The target is a TonB C-terminal domain-containing protein from Marinobacter similis.

Target sequence: MASKAQQQSTGRASQERAGGTRGDAKSYFAKLMAWLHQHKDYPPELKKEKVQGVVVIKFSINQRGEVISASIKTGSGHASLDQAALDMLERANPVPPIPEAMARERLTLAIPVEYSLITR

Starting binder: MSEETIEIIEAFIEFLLEYIEEYERRMEEIENPSPEEREFYRRIYEAYVEAAEEQIEDLMEEASQ

Modelled complex:
Amino acid sequence: MASKAQQQSTGRASQERAGGTRGDAKSYFAKLMAWLHQHKDYPPELKKEKVQGVVVIKFSINQRGEVISASIKTGSGHASLDQAALDMLERANPVPPIPEAMARERLTLAIPVEYSLITR
Amino acid sequence: MSEETIEIIEAFIEFLLEYIEEYERRMEEIENPSPEEREFYRRIYEAYVEAAEEQIEDLMEEASQ
């Protein structure tokens, strides 16, 4: 398992209670993070060399989930991992569309992308 | 500034905080963490805090009109 974050399911009961805009937003963000995770590839050369890091990317999407801008907000210290994070976003494009219930034409988000070989 | 925008940004910040709580829990459960483990969890923690601060900055810029 890529991370212990599998316990994220703890939001299920909260989601049922917190309907409306806030609940729709949290549900969407969980779906978005899962989608990005499915497209995250640890580059084999970097994995072999044990290069690790965390990249903070900042990106904007439109209502259809198309990525309209993306940048590195905070680099990992390794340009190759920073590029891997941007490549992940490009592979994931388009992301899940913004739900109509959120009434947004655009979202700009900052998200950490972790490249780790630590298994515990 | 619309109430809906505030709610969406607050929801995302809360979402990031749930990840921070999970990483804090994992770090506390590690017996004798190696220096590499300590540093990596620290960097993850910092990255999530930074992401949350970026969202707060965006919220404040929108509110400043």
């Amino acid at each position: 398992m890529a991370s212990k974050a599998q316990q994220q399911s703890t939001g299920r009961a909260s989601q049922e209670r917190a309907g409306g805009t806030r609940g729709d937003a949290k549900s969407y963000f969980a779906k978005l993070m899962a989608w990005l995770h499915q497209h995250k590839d640890y580059p084999p050369e970097l994995k072999k060399e044990k290069v690790q890091g965390v990249v903070v990317i900042k990106f904007s999407i439109n209502q259809r989930g198309e990525v309209i801008s993306a940048s590195i907000k905070t680099g990992s210290g390794h340009a190759s991992l920073d590029q891997a994070a941007l490549d992940m976003l490009e592979r994931a494009n388009p992301v899940p569309p913004i739900p109509e219930a959120m009434a947004r034409e655009r979202l700009t988000l900052a998200i950490p992308v972790e490249y780790s070989l630590i298994t515990r | 500034m619309s109430e809906e925008t505030i709610e969406i940004i607050e929801a995302f910040i809360e979402f990031l905080l749930e990840y921070i709580e999970e990483y804090e829990r994992r770090m506390e459960e590690i017996e004798n963490p190696s220096p590499e483990e300590r540093e990596f969890y620290r960097r993850i923690y910092e990255a999530y805090v930074e992401a949350a601060e970026e969202q707060i900055e965006d919220l404040m810029e929108e509110a400043s009109q």

All structures and outcomes here are computed rather than measured, with each verdict on binding drawn from a predicted interface score.

Step 1 makes I8→V/R26→F in the binder's first helix and scores below the starting design, which remains the incumbent. The shorter valine still meets target M102 and R104 but no longer reaches target T21. Binder position 26 has no stable partner either way. Contacts also vanish in the second helix, so the cost may be distributed.

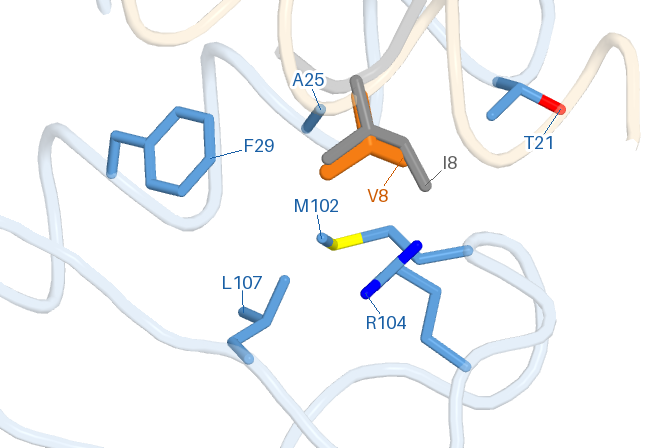
I8→V near target T21, M102 and R104, with the old side chain gray, the new one orange and target residues blue. Only one of the repeated predictions is pictured each time, with dashes for its possible hydrogen bonds; some don't hold up in repeat predictions, and the text doesn't count them.

Step 2, E31→Q/Y41→K, is computed to be unfavorable. Binder E31, in the loop, and Y41, in the second helix, only graze target R120 and I118, respectively, and their replacements find no lasting partners. Such marginal contacts hardly explain the decline.

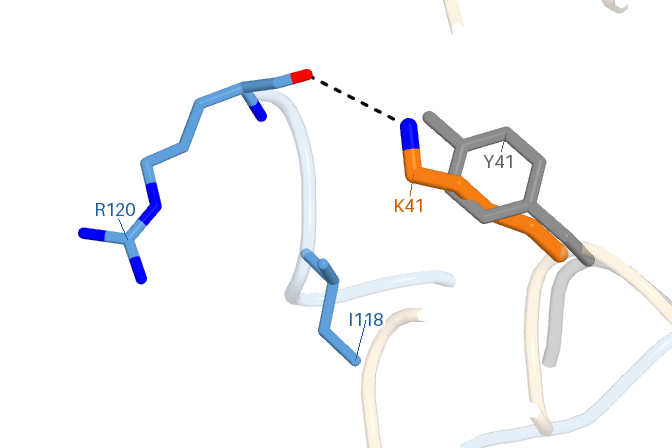
Y41→K beside target I118 and R120.

With F15→V/L16→M in step 3, computed binding goes up, and this design becomes the incumbent. In the first helix, F15 lies against target F29, A30 and M33, whereas valine meets target K26 and F29. Methionine takes up target M33, replacing leucine's faint contacts with target A110 and P112. Binder I8 and A11 also gain target F29, suggesting that the pair seats this helix better against the target's helix.

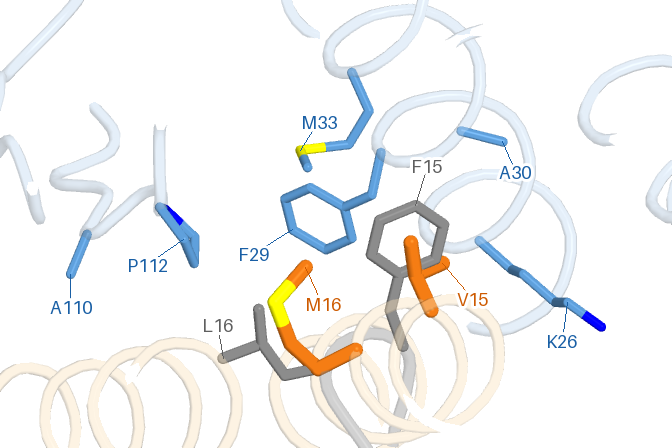
F15→V/L16→M among target K26, F29, A30 and M33.

Step 4, V15→A/E18→K, scores far below the incumbent. Alanine retains only a trace of valine's contact with target F29, and lysine abolishes the salt bridge to target K26. Lost hydrophobic packing and repulsion between like charges are both plausible causes.

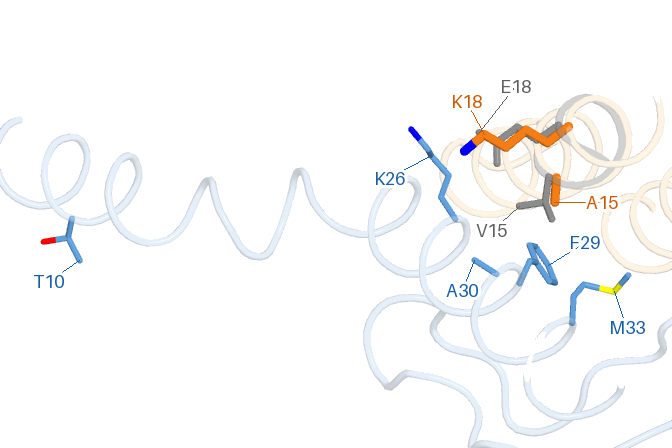
V15→A/E18→K facing target K26 and F29.

Step 5, E4→R/M27→Y/L59→F, is predicted to stabilize the complex, and all three substitutions are carried forward. Near the binder's N terminus, arginine keeps glutamate's contact with target T21 and extends to target M102 and A103. Late in the second helix, phenylalanine rests against target R104, which leucine only brushes. Binder position 27 stays unengaged, so the gain probably comes from the two ends.

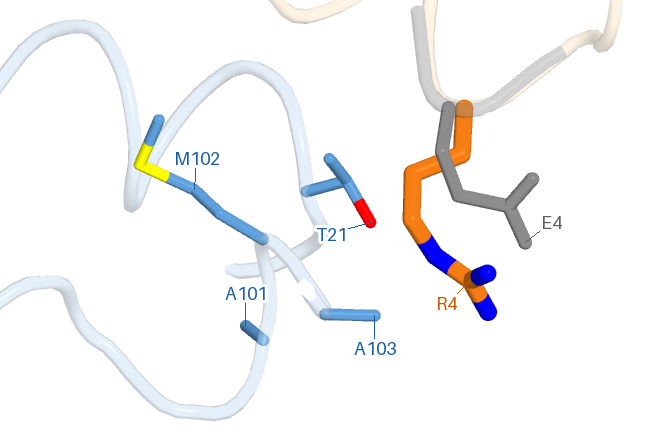
E4→R near target T21, M102 and A103.

In step 6, E14→D/R26→I leaves the score essentially unchanged, and the incumbent stands. The shorter aspartate keeps the salt bridge to target R22 but loses the one to target K26. Isoleucine, like arginine, merely skirts the target's C-terminal end. Contacts gained elsewhere may offset the losses.

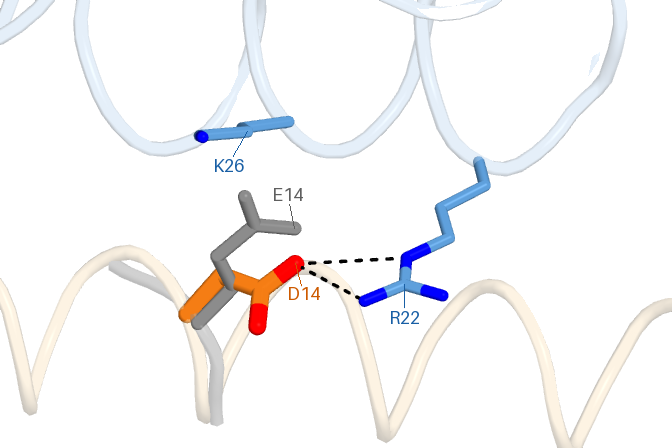
E14→D opposite target R22 and K26.

Step 7, E18→Y/I44→M/D58→N, is inferior by the score. Tyrosine forfeits the salt bridge to target K26, while asparagine trades the one to target K58 for a hydrogen bond and contact with target T108. Methionine fits more closely than isoleucine against target V54 and E114, but this apparently does not repay the removal of two acids facing lysines.

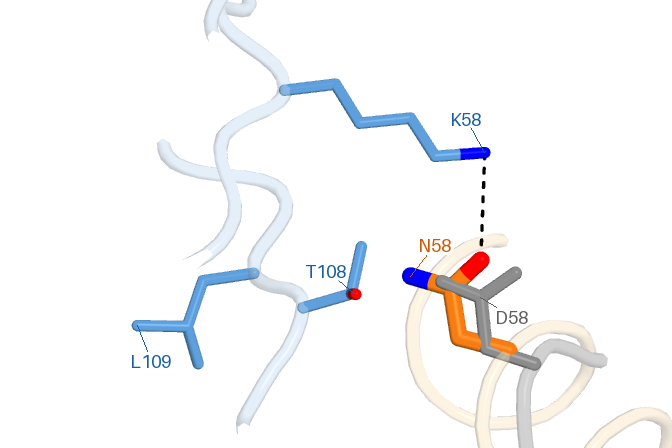
D58→N beside target K58 and T108.

Computed binding goes down sharply with R4→H/F12→T/Y19→F in step 8. Binder F12 fills a hydrophobic site formed by target F29, L109 and I111, of which the small, polar threonine scarcely reaches even the first. This seems the likeliest cause, although it is not isolated. Histidine gives up target M102 and hydrogen-bonds to target T21, while binder position 19 keeps target M33.

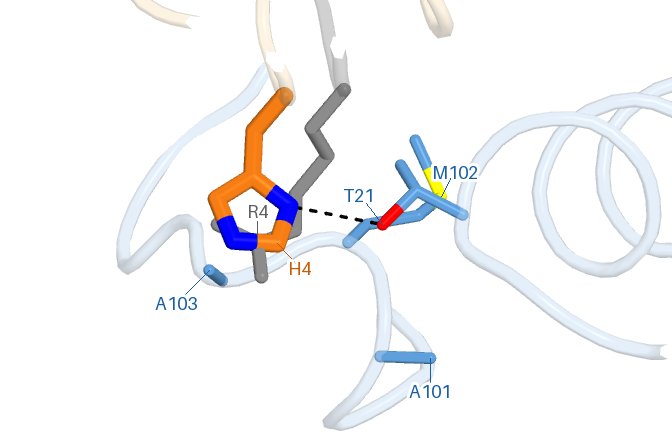
R4→H near target T21, M102 and A103.

Step 9, Y48→N/E62→K, is predicted to destabilize the complex greatly. In the second helix, asparagine loses most of tyrosine's packing against target M33 and P112. Lysine exchanges a salt bridge with target R104 for a hydrogen bond to target T108, and its positive charge presumably suits the nearby arginine poorly.

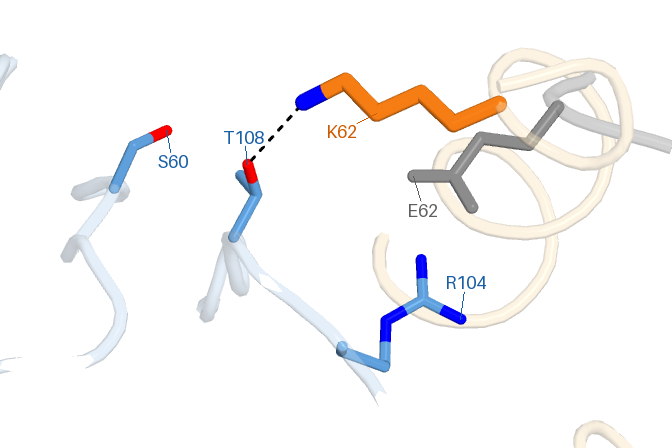
E62→K with target R104 and T108.

Step 10, I8→L/F12→Y/F40→Q, scores above the incumbent and replaces it. Glutamine, early in the second helix, stays against target Q52, G53 and S116 and adds hydrogen bonds to the backbone of target G53 and Y115. Tyrosine keeps target F29, trading target L109 and I111 for a hydrogen bond to the backbone of target A110. Leucine sits more loosely than isoleucine. Satisfying backbone polar groups, which a phenylalanine side chain cannot do, may outweigh the lost packing.

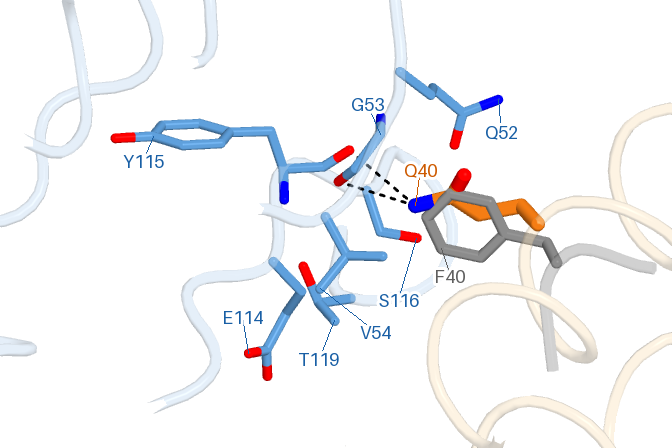
F40→Q among target Q52, G53, Y115 and S116.

Step 11, R26→K/A51→I, is computed to be strongly unfavorable. Lysine loses the hydrogen bond that arginine now makes to the backbone of target T119. Isoleucine adds target V56 to alanine's partners, target A110 and P112. Extra contact need not mean better fit, since a branched side chain may crowd the second helix against the target's strands.

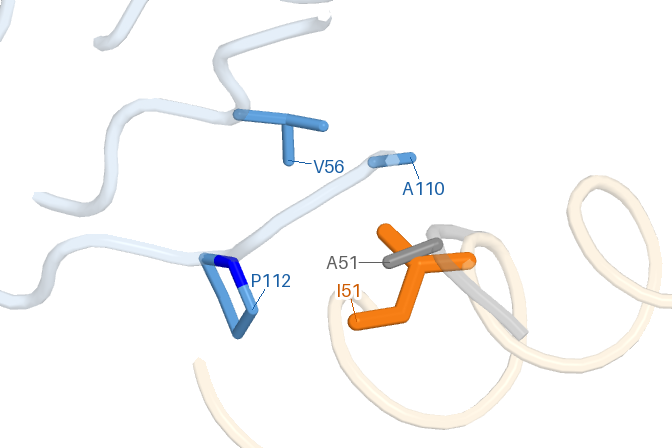
A51→I facing target V56, A110 and P112.

In step 12, L8→I/A11→H/Y48→R proves far inferior by the score. Binder A11 nestles among target A25, K26 and F29, whereas histidine only skims the last, suggesting that it lacks room. Binder E10 and E14 also lose their salt bridges to target R22. Isoleucine's firmer contact with target F29 and M102 and arginine's salt bridge to target E114 do not compensate.

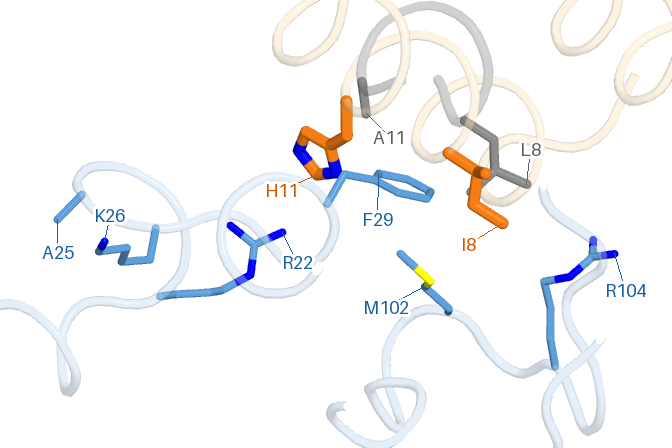
A11→H and L8→I near target A25, K26, F29 and M102.

Step 13, E14→Q/Y27→D/A51→V, scores far below the incumbent. Neutral glutamine cannot keep the salt bridges to target R22 and K26, and aspartate drops a slight contact with target I118. Valine adds target V56 and I111, but may crowd the site as proposed for isoleucine. The effects of charge and size cannot be separated here.

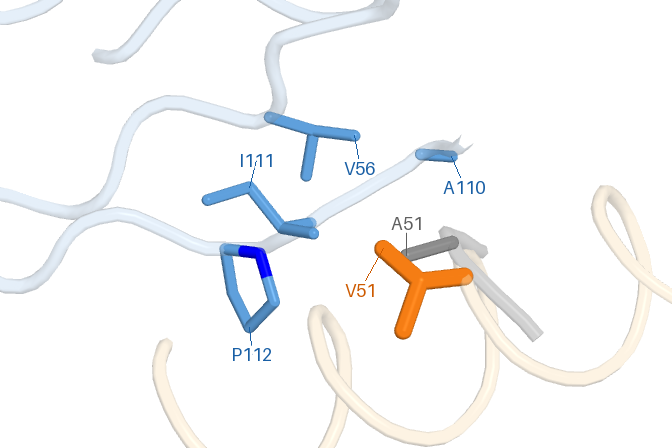
A51→V against target V56, A110, I111 and P112.

With E14→D/Q40→S/Q55→M in step 14, computed binding goes down steeply. Serine hydrogen-bonds to target Q52 and S116 instead of the backbone of target G53 and Y115. Methionine lies along target L109 and A110 but cannot reproduce glutamine's bonds to the backbone of target T108 and A110. Because E14→D is tolerated in step 6, suspicion falls on the loss of the glutamines.

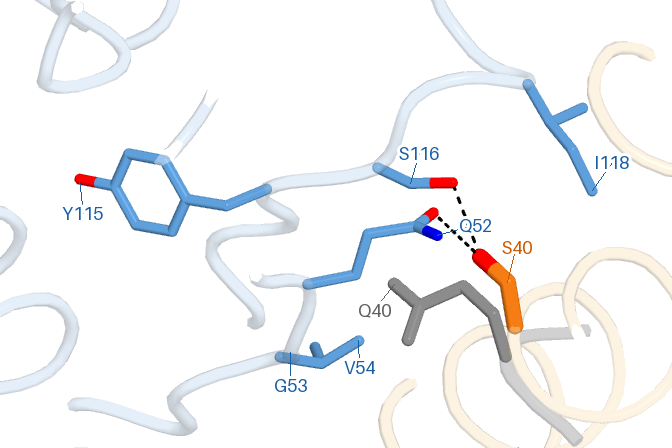
Q40→S among target Q52, G53, Y115 and S116.

Step 15, E18→D/Y23→I/E37→L, scores about level with the incumbent and is not adopted. Aspartate loses the salt bridge to target K26, binder position 23 shifts from target T119 to E114, and leucine preserves contact with target I118. Binder Q40 also loses its backbone bonds, so neither these nor that bridge appears indispensable. The contacts do not readily explain the tie.

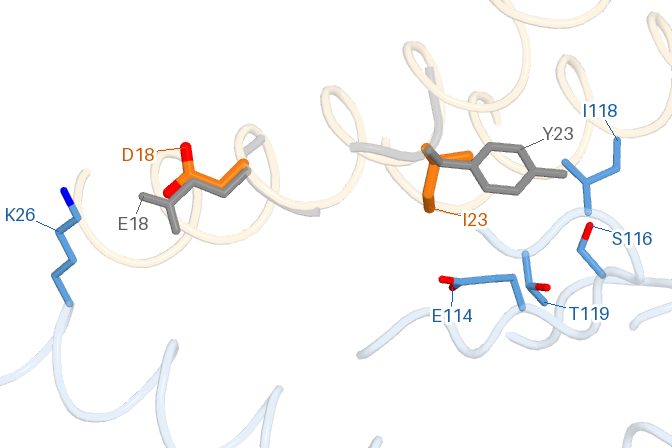
Y23→I and E18→D with target K26, E114 and T119.

Step 16, R4→Q/E7→L, is computed to be roughly neutral, leaving the incumbent in place. Glutamine gives up arginine's hydrogen bond to the backbone of target M102, while leucine leans on target R22 as glutamate does. The start of the first helix seems tolerant.

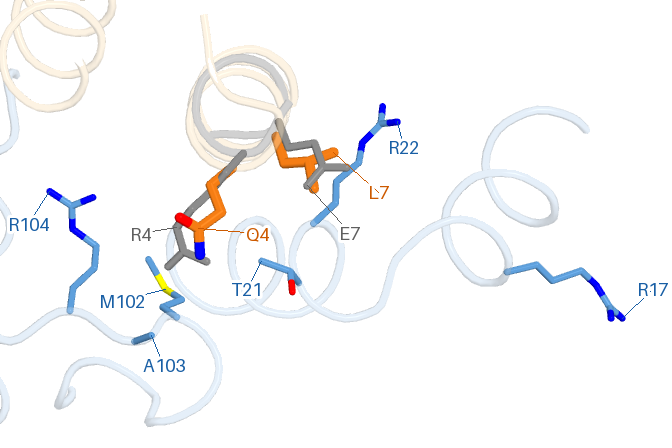
R4→Q/E7→L near target R22 and M102.

Step 17, Y48→W/A51→I, is predicted to destabilize the complex severely. Tryptophan keeps target P112 and reaches target M33, but loses tyrosine's hydrogen bond to target E114, and binder M16 parts from target M33. Isoleucine again reaches target V56. Every design that enlarges binder A51 fares much worse, which points to crowding, although other substitutions always accompany it.

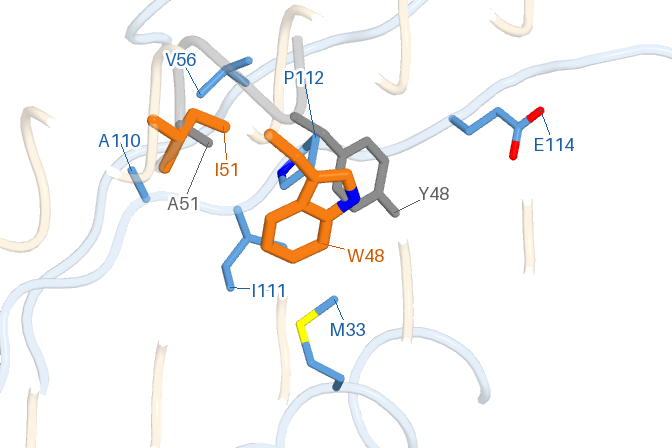
Y48→W/A51→I facing target M33, V56, P112 and E114.

In step 18, Y19→F/E37→D/Y48→G leaves computed binding about the same, and the incumbent is retained. Glycine loses the bond to target E114 and most contact with target P112, while aspartate keeps target I118. Phenylalanine extends beyond target M33 to P112 and E114, and binder M16 also reaches that proline. Neighbors may therefore cover for the missing ring.

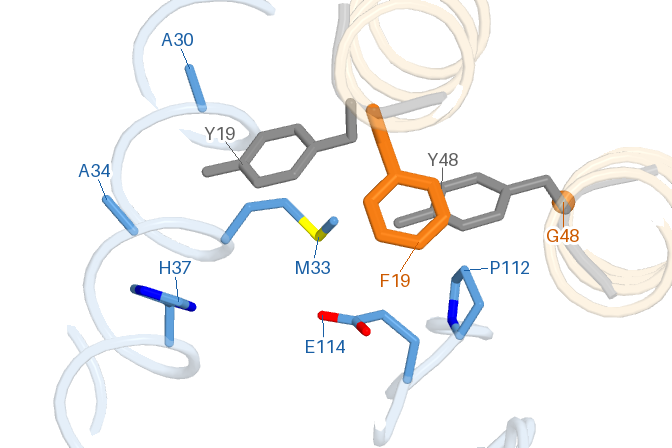
Y19→F and Y48→G around target M33, P112 and E114.

Step 19, Y27→R/Q55→D/E62→Y, scores below the incumbent. Aspartate keeps the backbone bond to target A110 but not to target T108. Tyrosine contacts target R104 without glutamate's salt bridge, and arginine loses a glancing contact with target I118. Binder Y12 also loses its backbone bond, so a thinner polar network may be responsible.

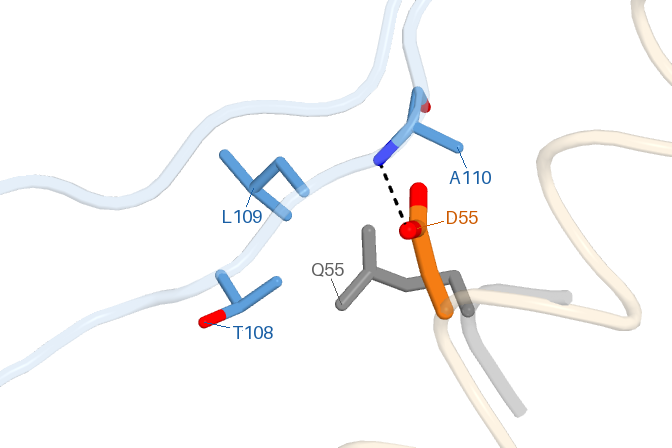
Q55→D alongside target T108, L109 and A110.

The best design is that of step 10, which carries E4→R/I8→L/F12→Y/F15→V/L16→M/M27→Y/F40→Q/L59→F. It scores far above the start, and its interface is predicted with confidence.

Final binder: MSERTIELIEAYIEVMLEYIEEYERRYEEIENPSPEEREQYRRIYEAYVEAAEEQIEDFMEEASQ

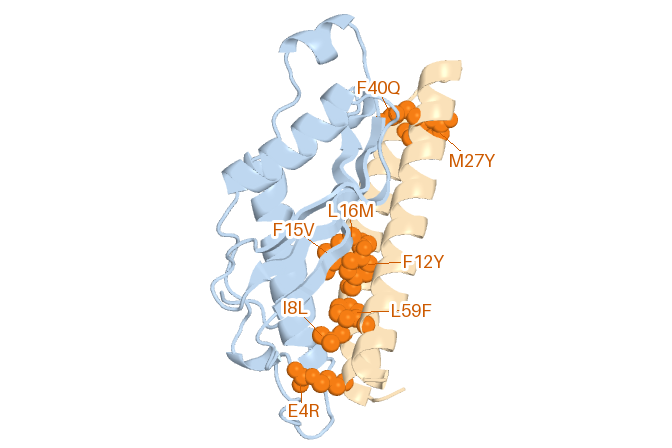
The final complex, with the target pale blue, the binder pale orange and side chains that differ from the start as orange spheres.

Against this target, the predictions favor a first helix that covers target F29 and M33 with a small residue at binder position 11, an aromatic at 12, valine at 15, methionine at 16 and a ring at 19. They favor acids opposite the target's bases: binder E10, E14 and E18 for target R22 and K26, and binder E54, D58 and E62 for target K58, K73 and R104. Along the target's strands, they favor side chains that hydrogen-bond to backbone, as binder Y12, Q40 and Q55 do, with alanine at binder position 51.

Since substitutions always come in groups, these assignments remain inferences. Binder positions 4, 7 and 37 appear permissive, and Y48 may be dispensable when neighbors cover target P112. The predictions disfavor designs that enlarge binder A11 or A51, strip the ring from position 12, replace Q55, or neutralize or reverse the acids at 14, 18, 58 and 62.